# Designing a minibinder for an Actinoplanes Atu4866 domain

The target is an Atu4866 domain-containing protein from Actinoplanes.

Target sequence: MRFHRHVDTTDLDAAGVPVGPWLSADGTVRLDIKTDGTYVGKVLGRKRPARGTYHLEDGVLTLDDDSGLHTPVTVRGDALEMAGHRLGRVAL

Starting binder: MKKLYEELREEYMEQAKEAFPRFIAELKAEGEKLTPSEIERYKWYFMGGAHEQFEDIMEKLLQ

This is the structural model for those sequences.
Amino acid sequence: MRFHRHVDTTDLDAAGVPVGPWLSADGTVRLDIKTDGTYVGKVLGRKRPARGTYHLEDGVLTLDDDSGLHTPVTVRGDALEMAGHRLGRVAL
Amino acid sequence: MKKLYEELREEYMEQAKEAFPRFIAELKAEGEKLTPSEIERYKWYFMGGAHEQFEDIMEKLLQ
Repeated sequence: MRFHRHVDTTDLDAAGVPVGPWLSADGTVRLDIKTDGTYVGKVLGRKRPARGTYHLEDGVLTLDDDSGLHTPVTVRGDALEMAGHRLGRVAL
Repeated sequence: MKKLYEELREEYMEQAKEAFPRFIAELKAEGEKLTPSEIERYKWYFMGGAHEQFEDIMEKLLQ
């Protein structure tokens, strides 16, 4: 009876965090959200990737860039909306 | 040193933040019609570009 107590692994995950690579519809912005609480953003034509951490608060994901910019990200089905960009998962 | 670097970044990025509304106003004065979503897109590119420029400057100064 007590042998089944295993674990709310869902309590250990970043529930609602859209981990993985995302690409804007025009292909110019790539966002790579990582399980370690960090992200990398790449913009076509720039030599330096954007980097930072993120936090999830009341169902809203916020990217906290190393520059000090805070960008809300909305998850809408299989897409993200971020600063006027619509991003889909990579591998379409 | 690390504290000074971050203070310089903060000042540079604050100047960029203050400059962005003027950039948008100039586009509007030239006849651009911008939705709120397009303005947020411009802001993200503008602020990201300023940060890249700051890092390029600092890399050259620290060489």

All structures and effects on binding described here are computed and have not been tested experimentally.

## E40Q and G49K

Together, E40Q and G49K are predicted to be unfavorable for binding. In the parent, here the starting binder, both positions lie on the second helix: E40 grazes target A83, and G49 grazes target R46. The mutant has no reliable modeled pose. A lysine beside an arginine could be repelled, although the charge lost at position 40 may also matter.

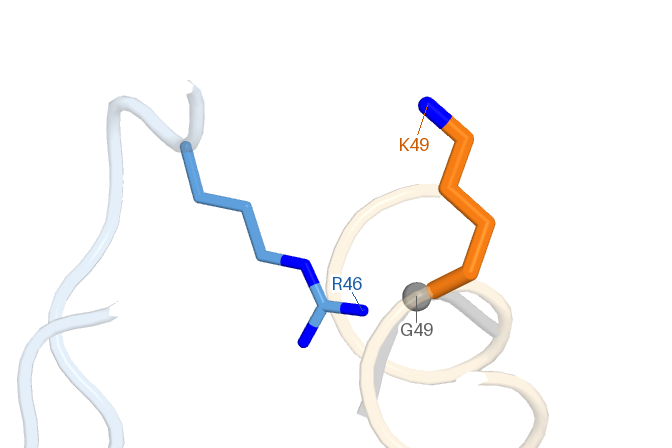
G49K near target R46, overlaid on the parent's pose, with the old side chain gray, the new one orange and target residues blue. Each close-up shows one of several predicted models, with close polar atoms joined by dashes; the discussion ignores those that don't recur across predictions.

## Y45H and E55Q

Relative to the parent, Y45H with E55Q makes a far better predicted binder. Binder Y45 rests against target V43 and H85. The smaller histidine trades that packing for a hydrogen bond to H85, while keeping the backbone hydrogen bond to target R46. Binder Q55 lies against target R48, as the glutamate did.

The new polar contact is a plausible source of the gain, though neither swap is tested alone. This mutant becomes the parent.

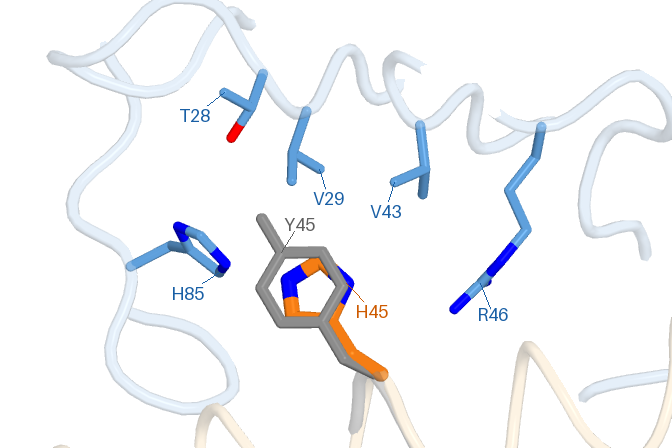
Y45H among target V29, V43, R46 and H85.

## G48E and Q55D

With G48E and Q55D, engagement with the target likely fades sharply. Binder G48 only brushes target R46, and binder Q55 leans on target R48. Added acids might seem to suit these arginines, yet no dependable pose emerges. Glycine may mark a spot with little room for a side chain, and aspartate may be too short to replace the glutamine's packing.

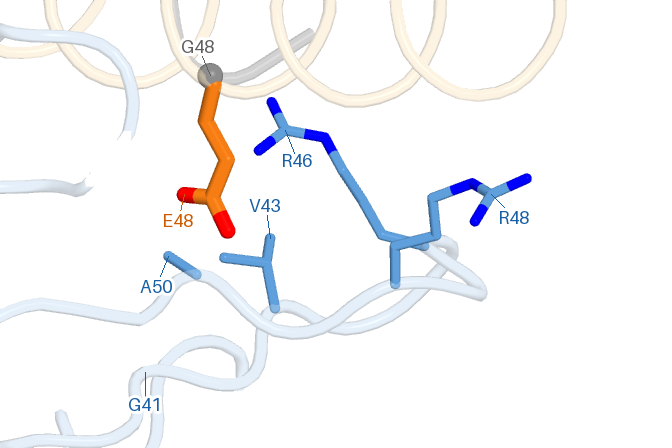
G48E overlaid on the parent's pose, near target V43, R46 and R48.

## E52M and D56E

The pair E52M and D56E is computed to be highly unfavorable for binding. Binder E52 nestles against target R46 and R48 and hydrogen-bonds to the backbone of K47 and R48. Binder D56 forms salt bridges with the same K47 and R48.

The mutant cannot be placed with confidence. Methionine cannot stand in for a carboxylate that accepts backbone hydrogen bonds, and the longer acid at 56 may fit its partners less well.

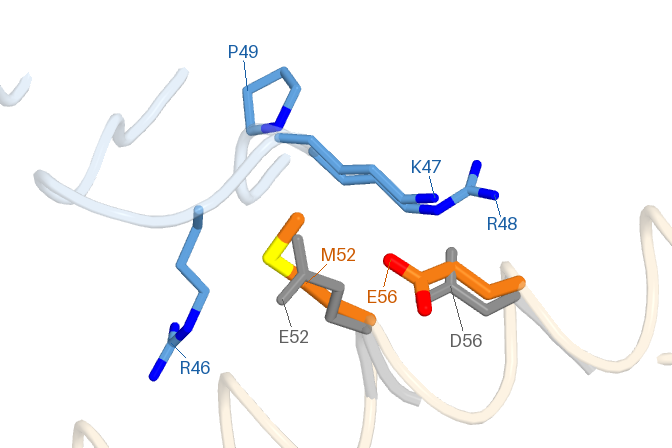
E52M and D56E overlaid on the parent's pose, beside target R46, K47 and R48.

## R41L and E52R

Combining R41L with E52R gives a much poorer predicted binder than the parent, with no trustworthy pose. Binder R41 hydrogen-bonds to the backbone of target G84 and lies along G84 and H85. Leucine's side chain cannot make that bond. At binder position 52, arginine brings positive charge to an already basic target loop. Either change could explain the loss.

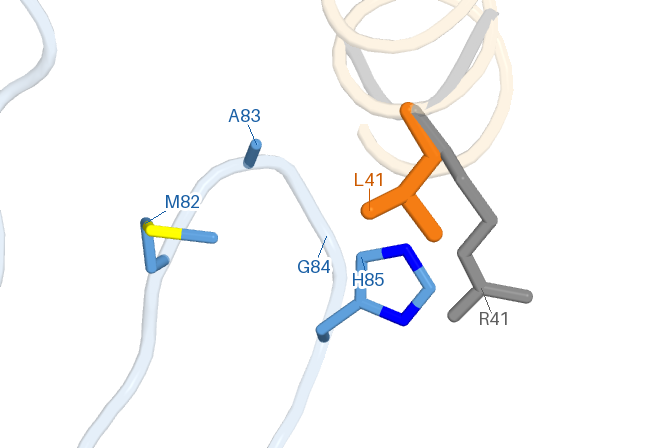
R41L overlaid on the parent's pose, near target A83, G84 and H85.

## R41M and E52Y

The R41M and E52Y mutant likely engages the target far more weakly, and its placement is uncertain. Methionine keeps much of arginine's reach but lacks the donor group for the backbone of target G84. Tyrosine puts a bulky ring where glutamate meets the target's K47 and R48 backbone. Size and flexibility appear insufficient to replace this pair of polar side chains.

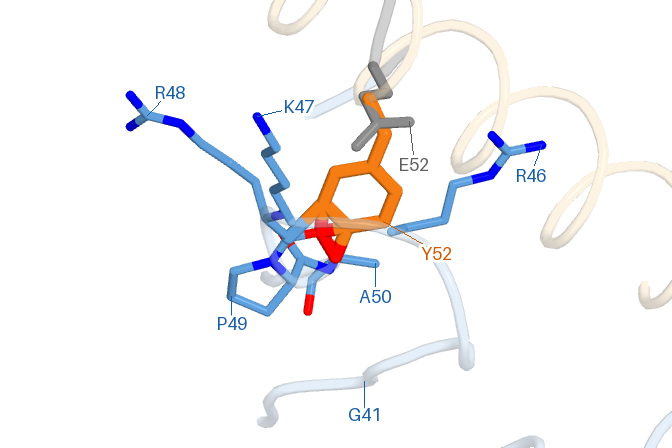
E52Y beside target R46, K47, R48 and P49.

## M13F and R41L

M13F together with R41L is expected to be very unfavorable for binding. M13, on the binder's first helix, contacts target S67, where a rigid ring may be hard to accommodate. Leucine again removes the group that bonds to target G84, and no convincing pose results. Binder E52 is intact this time, which strengthens the suspicion that R41 matters, although M13F could contribute.

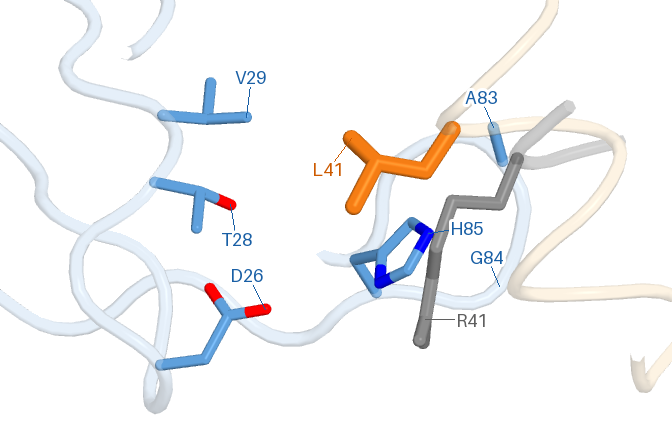
R41L near target V29, A83, G84 and H85.

## E38D and G49D

Compared with the parent, E38D and G49D make a better predicted binder. Binder position 38 has no lasting target contact with either acid. At position 49, the glycine's glancing contact becomes a salt bridge from aspartate to target R46. Nearby, binder E52 shifts its packing from target R48 to K47.

Charge pairing is the likeliest explanation and fits the earlier loss with lysine at 49, though E38D cannot be excluded. Both swaps are carried into the new parent.

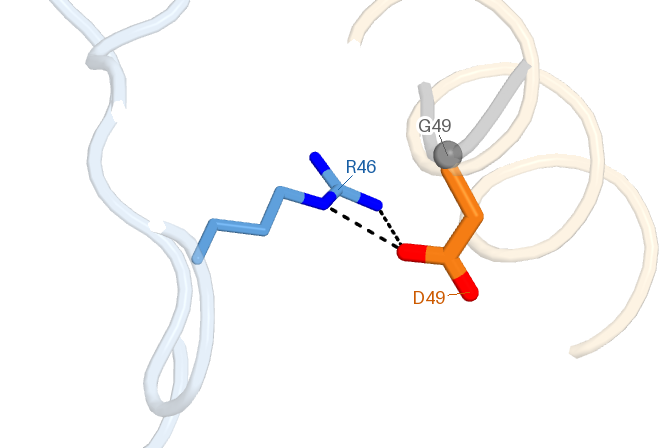
G49D beside target R46.

## E52L and E59L

With E52L and E59L, the binder's hold on the target likely weakens greatly. Binder E52 supplies hydrogen bonds to the backbone of target K47 and R48, and binder E59 forms a salt bridge with R48. Leucine favors helices but can provide neither interaction, and the model finds no secure pose. Hydrophobic side chains seem poorly suited to this charged loop.

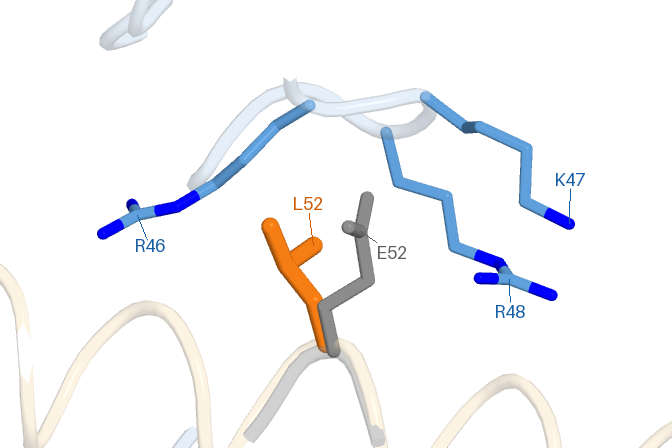
E52L overlaid on the parent's pose, next to target R46, K47 and R48.

## R9K and H51F

R9K with H51F is predicted to be roughly neutral for binding. On the binder's first helix, lysine preserves the arginine's hydrogen bond to the backbone of target D66 and its contact with S67. On the second helix, H51 touches target S67, whereas phenylalanine touches both D66 and S67. The broader contact brings no evident net gain, so the parent stays.

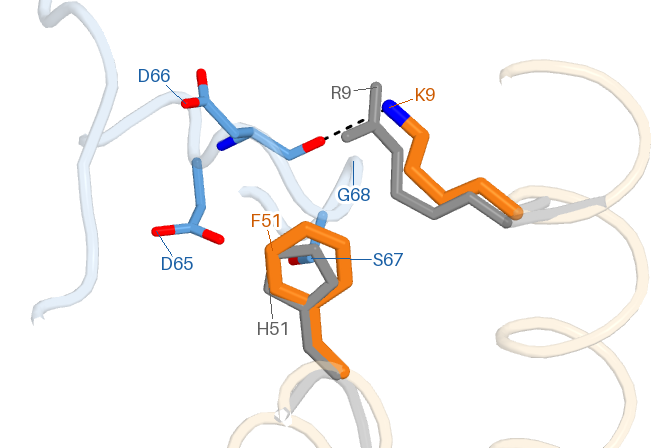
R9K and H51F beside target D65, D66, S67 and G68.

## R9K and L62F

Pairing R9K with L62F yields a poorer predicted binder than the parent. Binder K9 again keeps the contacts with target D66 and S67. Position 62, near the binder's C terminus, makes no persistent target contact as leucine or phenylalanine. The contacts do not explain this decline.

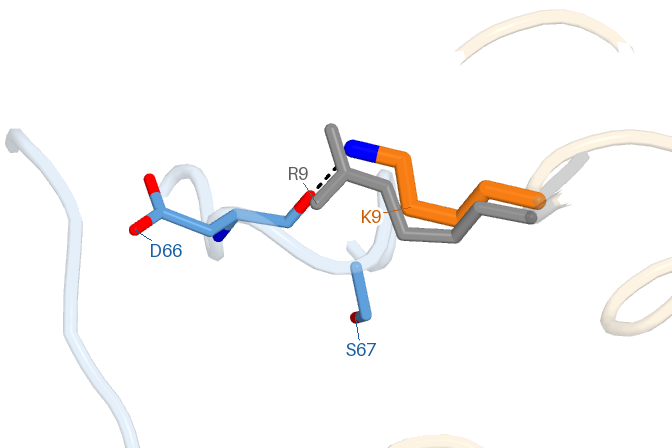
R9K next to target D66 and S67.

## E40D and H51F

Engagement likely remains steady in the E40D and H51F mutant. The shorter acid at binder position 40 still rests on target A83, and F51 again reaches target D66 as well as S67. Binder R9 gains a hydrogen bond to the backbone of target S67, and the backbone of binder R41 gains one to that of target A83. Added contacts need not improve a design, and neither swap is kept.

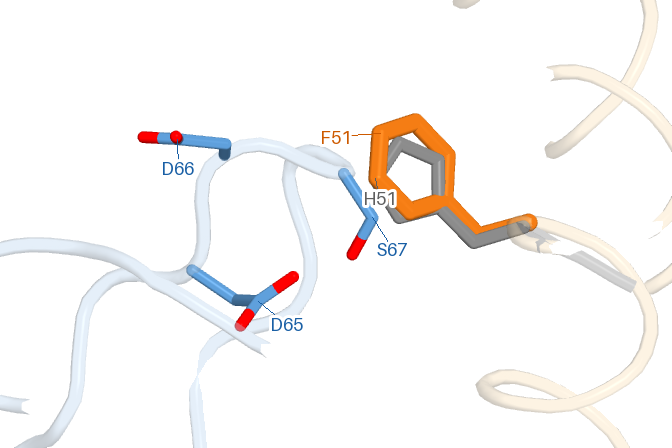
H51F near target D65, D66 and S67.

## R9K and E52Q

The combination of R9K and E52Q is modeled as unfavorable for binding. Binder K9 retains its usual contacts. Q52 lies against target R46 and R48 and keeps the hydrogen bond to the R48 backbone, but loses both the bond and the packing with K47. Binder H45 gains packing against target H85.

Glutamine resembles glutamate in shape, so the missing charge and hydrogen bond are plausible causes. R9K also appears in an earlier weakened mutant, however, and may share the blame.

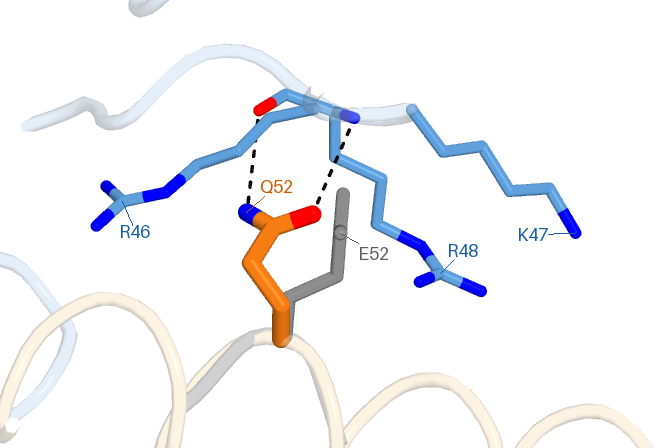
E52Q beside target R46, K47 and R48.

## M1P and E40D

M1P and E40D give a predicted binder about equivalent to the parent. The binder's first residue has no stable target contact before or after the swap, and D40 preserves the contact with target A83. Either acid appears acceptable at position 40. The parent is retained.

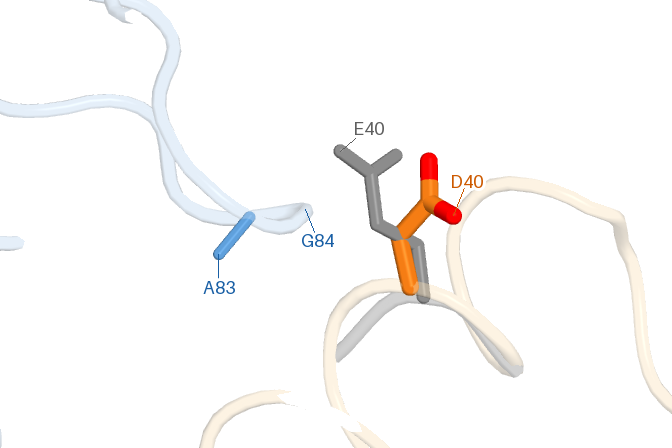
E40D near target A83 and G84.

## K43H and H51F

With K43H and H51F, target engagement likely changes little. Binder K43 has no regular partner, and histidine only skims target L69. F51 once more spans target D66 and S67. Binder R9 moves its hydrogen bond from the backbone of target D66 to that of S67, while binder E52 shifts its packing from target K47 to R48. These exchanges seem to balance, and the parent stands.

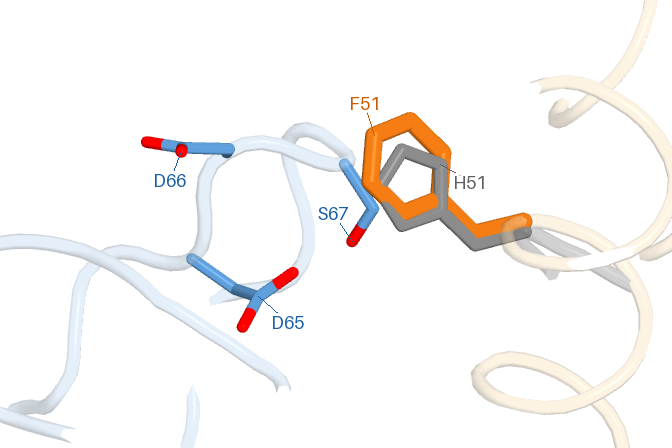
H51F alongside target D65, D66 and S67.

## M13S and E40Q

M13S with E40Q is predicted to be strongly unfavorable for binding. Serine loses the light contact that binder M13 has with target S67, while Q40 still meets target A83. Binder R9 gains a hydrogen bond to the backbone of target S67, but binder M47 loses its packing against target L69.

These modest changes do not fully explain so large a drop. Methionine may help brace the binder's helices, or the charge at 40 may matter, since both mutants containing E40Q fare worse.

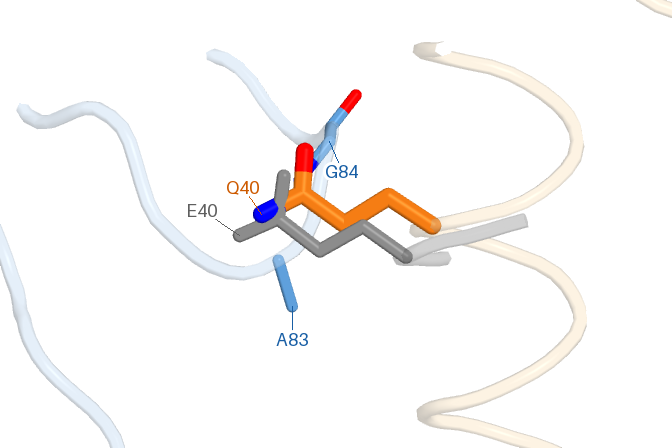
E40Q beside target A83 and G84.

## What the target wants from a binder

The best design carries E38D, Y45H, G49D and E55Q. It has a confidently modeled interface and is predicted to bind far better than the starting binder.

Final binder: MKKLYEELREEYMEQAKEAFPRFIAELKAEGEKLTPSDIERYKWHFMGDAHEQFQDIMEKLLQ

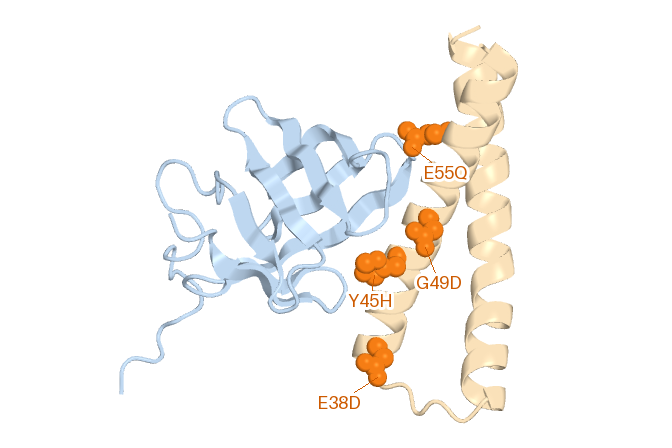
The final complex, with the target pale blue, the binder pale orange and the side chains that differ from the start as orange spheres.

The predictions favor an acidic face on the binder's second helix, opposite the target's R46, K47 and R48 loop. Binder D49 pairs with R46, D56 with K47 and R48, and E59 with R48, while neutral Q55 packs alongside R48. Glutamate appears especially important at binder position 52, where it bonds to the loop's backbone: every mutant that replaces it fares worse, though each also carries another swap.

Beside this charged patch, binder W44 covers target V29, V43, M82, A83 and H85, and binder M47 meets target L69. Large hydrophobic side chains look appropriate here, but neither position is varied. The models favor polar partners nearby, with histidine at binder 45 for target H85, arginine at 41 for the target G84 backbone, and an acid at 40 next to target A83. Facing target D66 and S67, binder position 51 accepts histidine or phenylalanine, and lysine at 9 reproduces the arginine's contacts without evident benefit.

The paired swaps suggest avoiding positive charge at binder positions 49 and 52, and hydrophobic replacements at 41, 52 and 59. They also argue for keeping the binder's small G48 and its flexible, hydrophobic M13.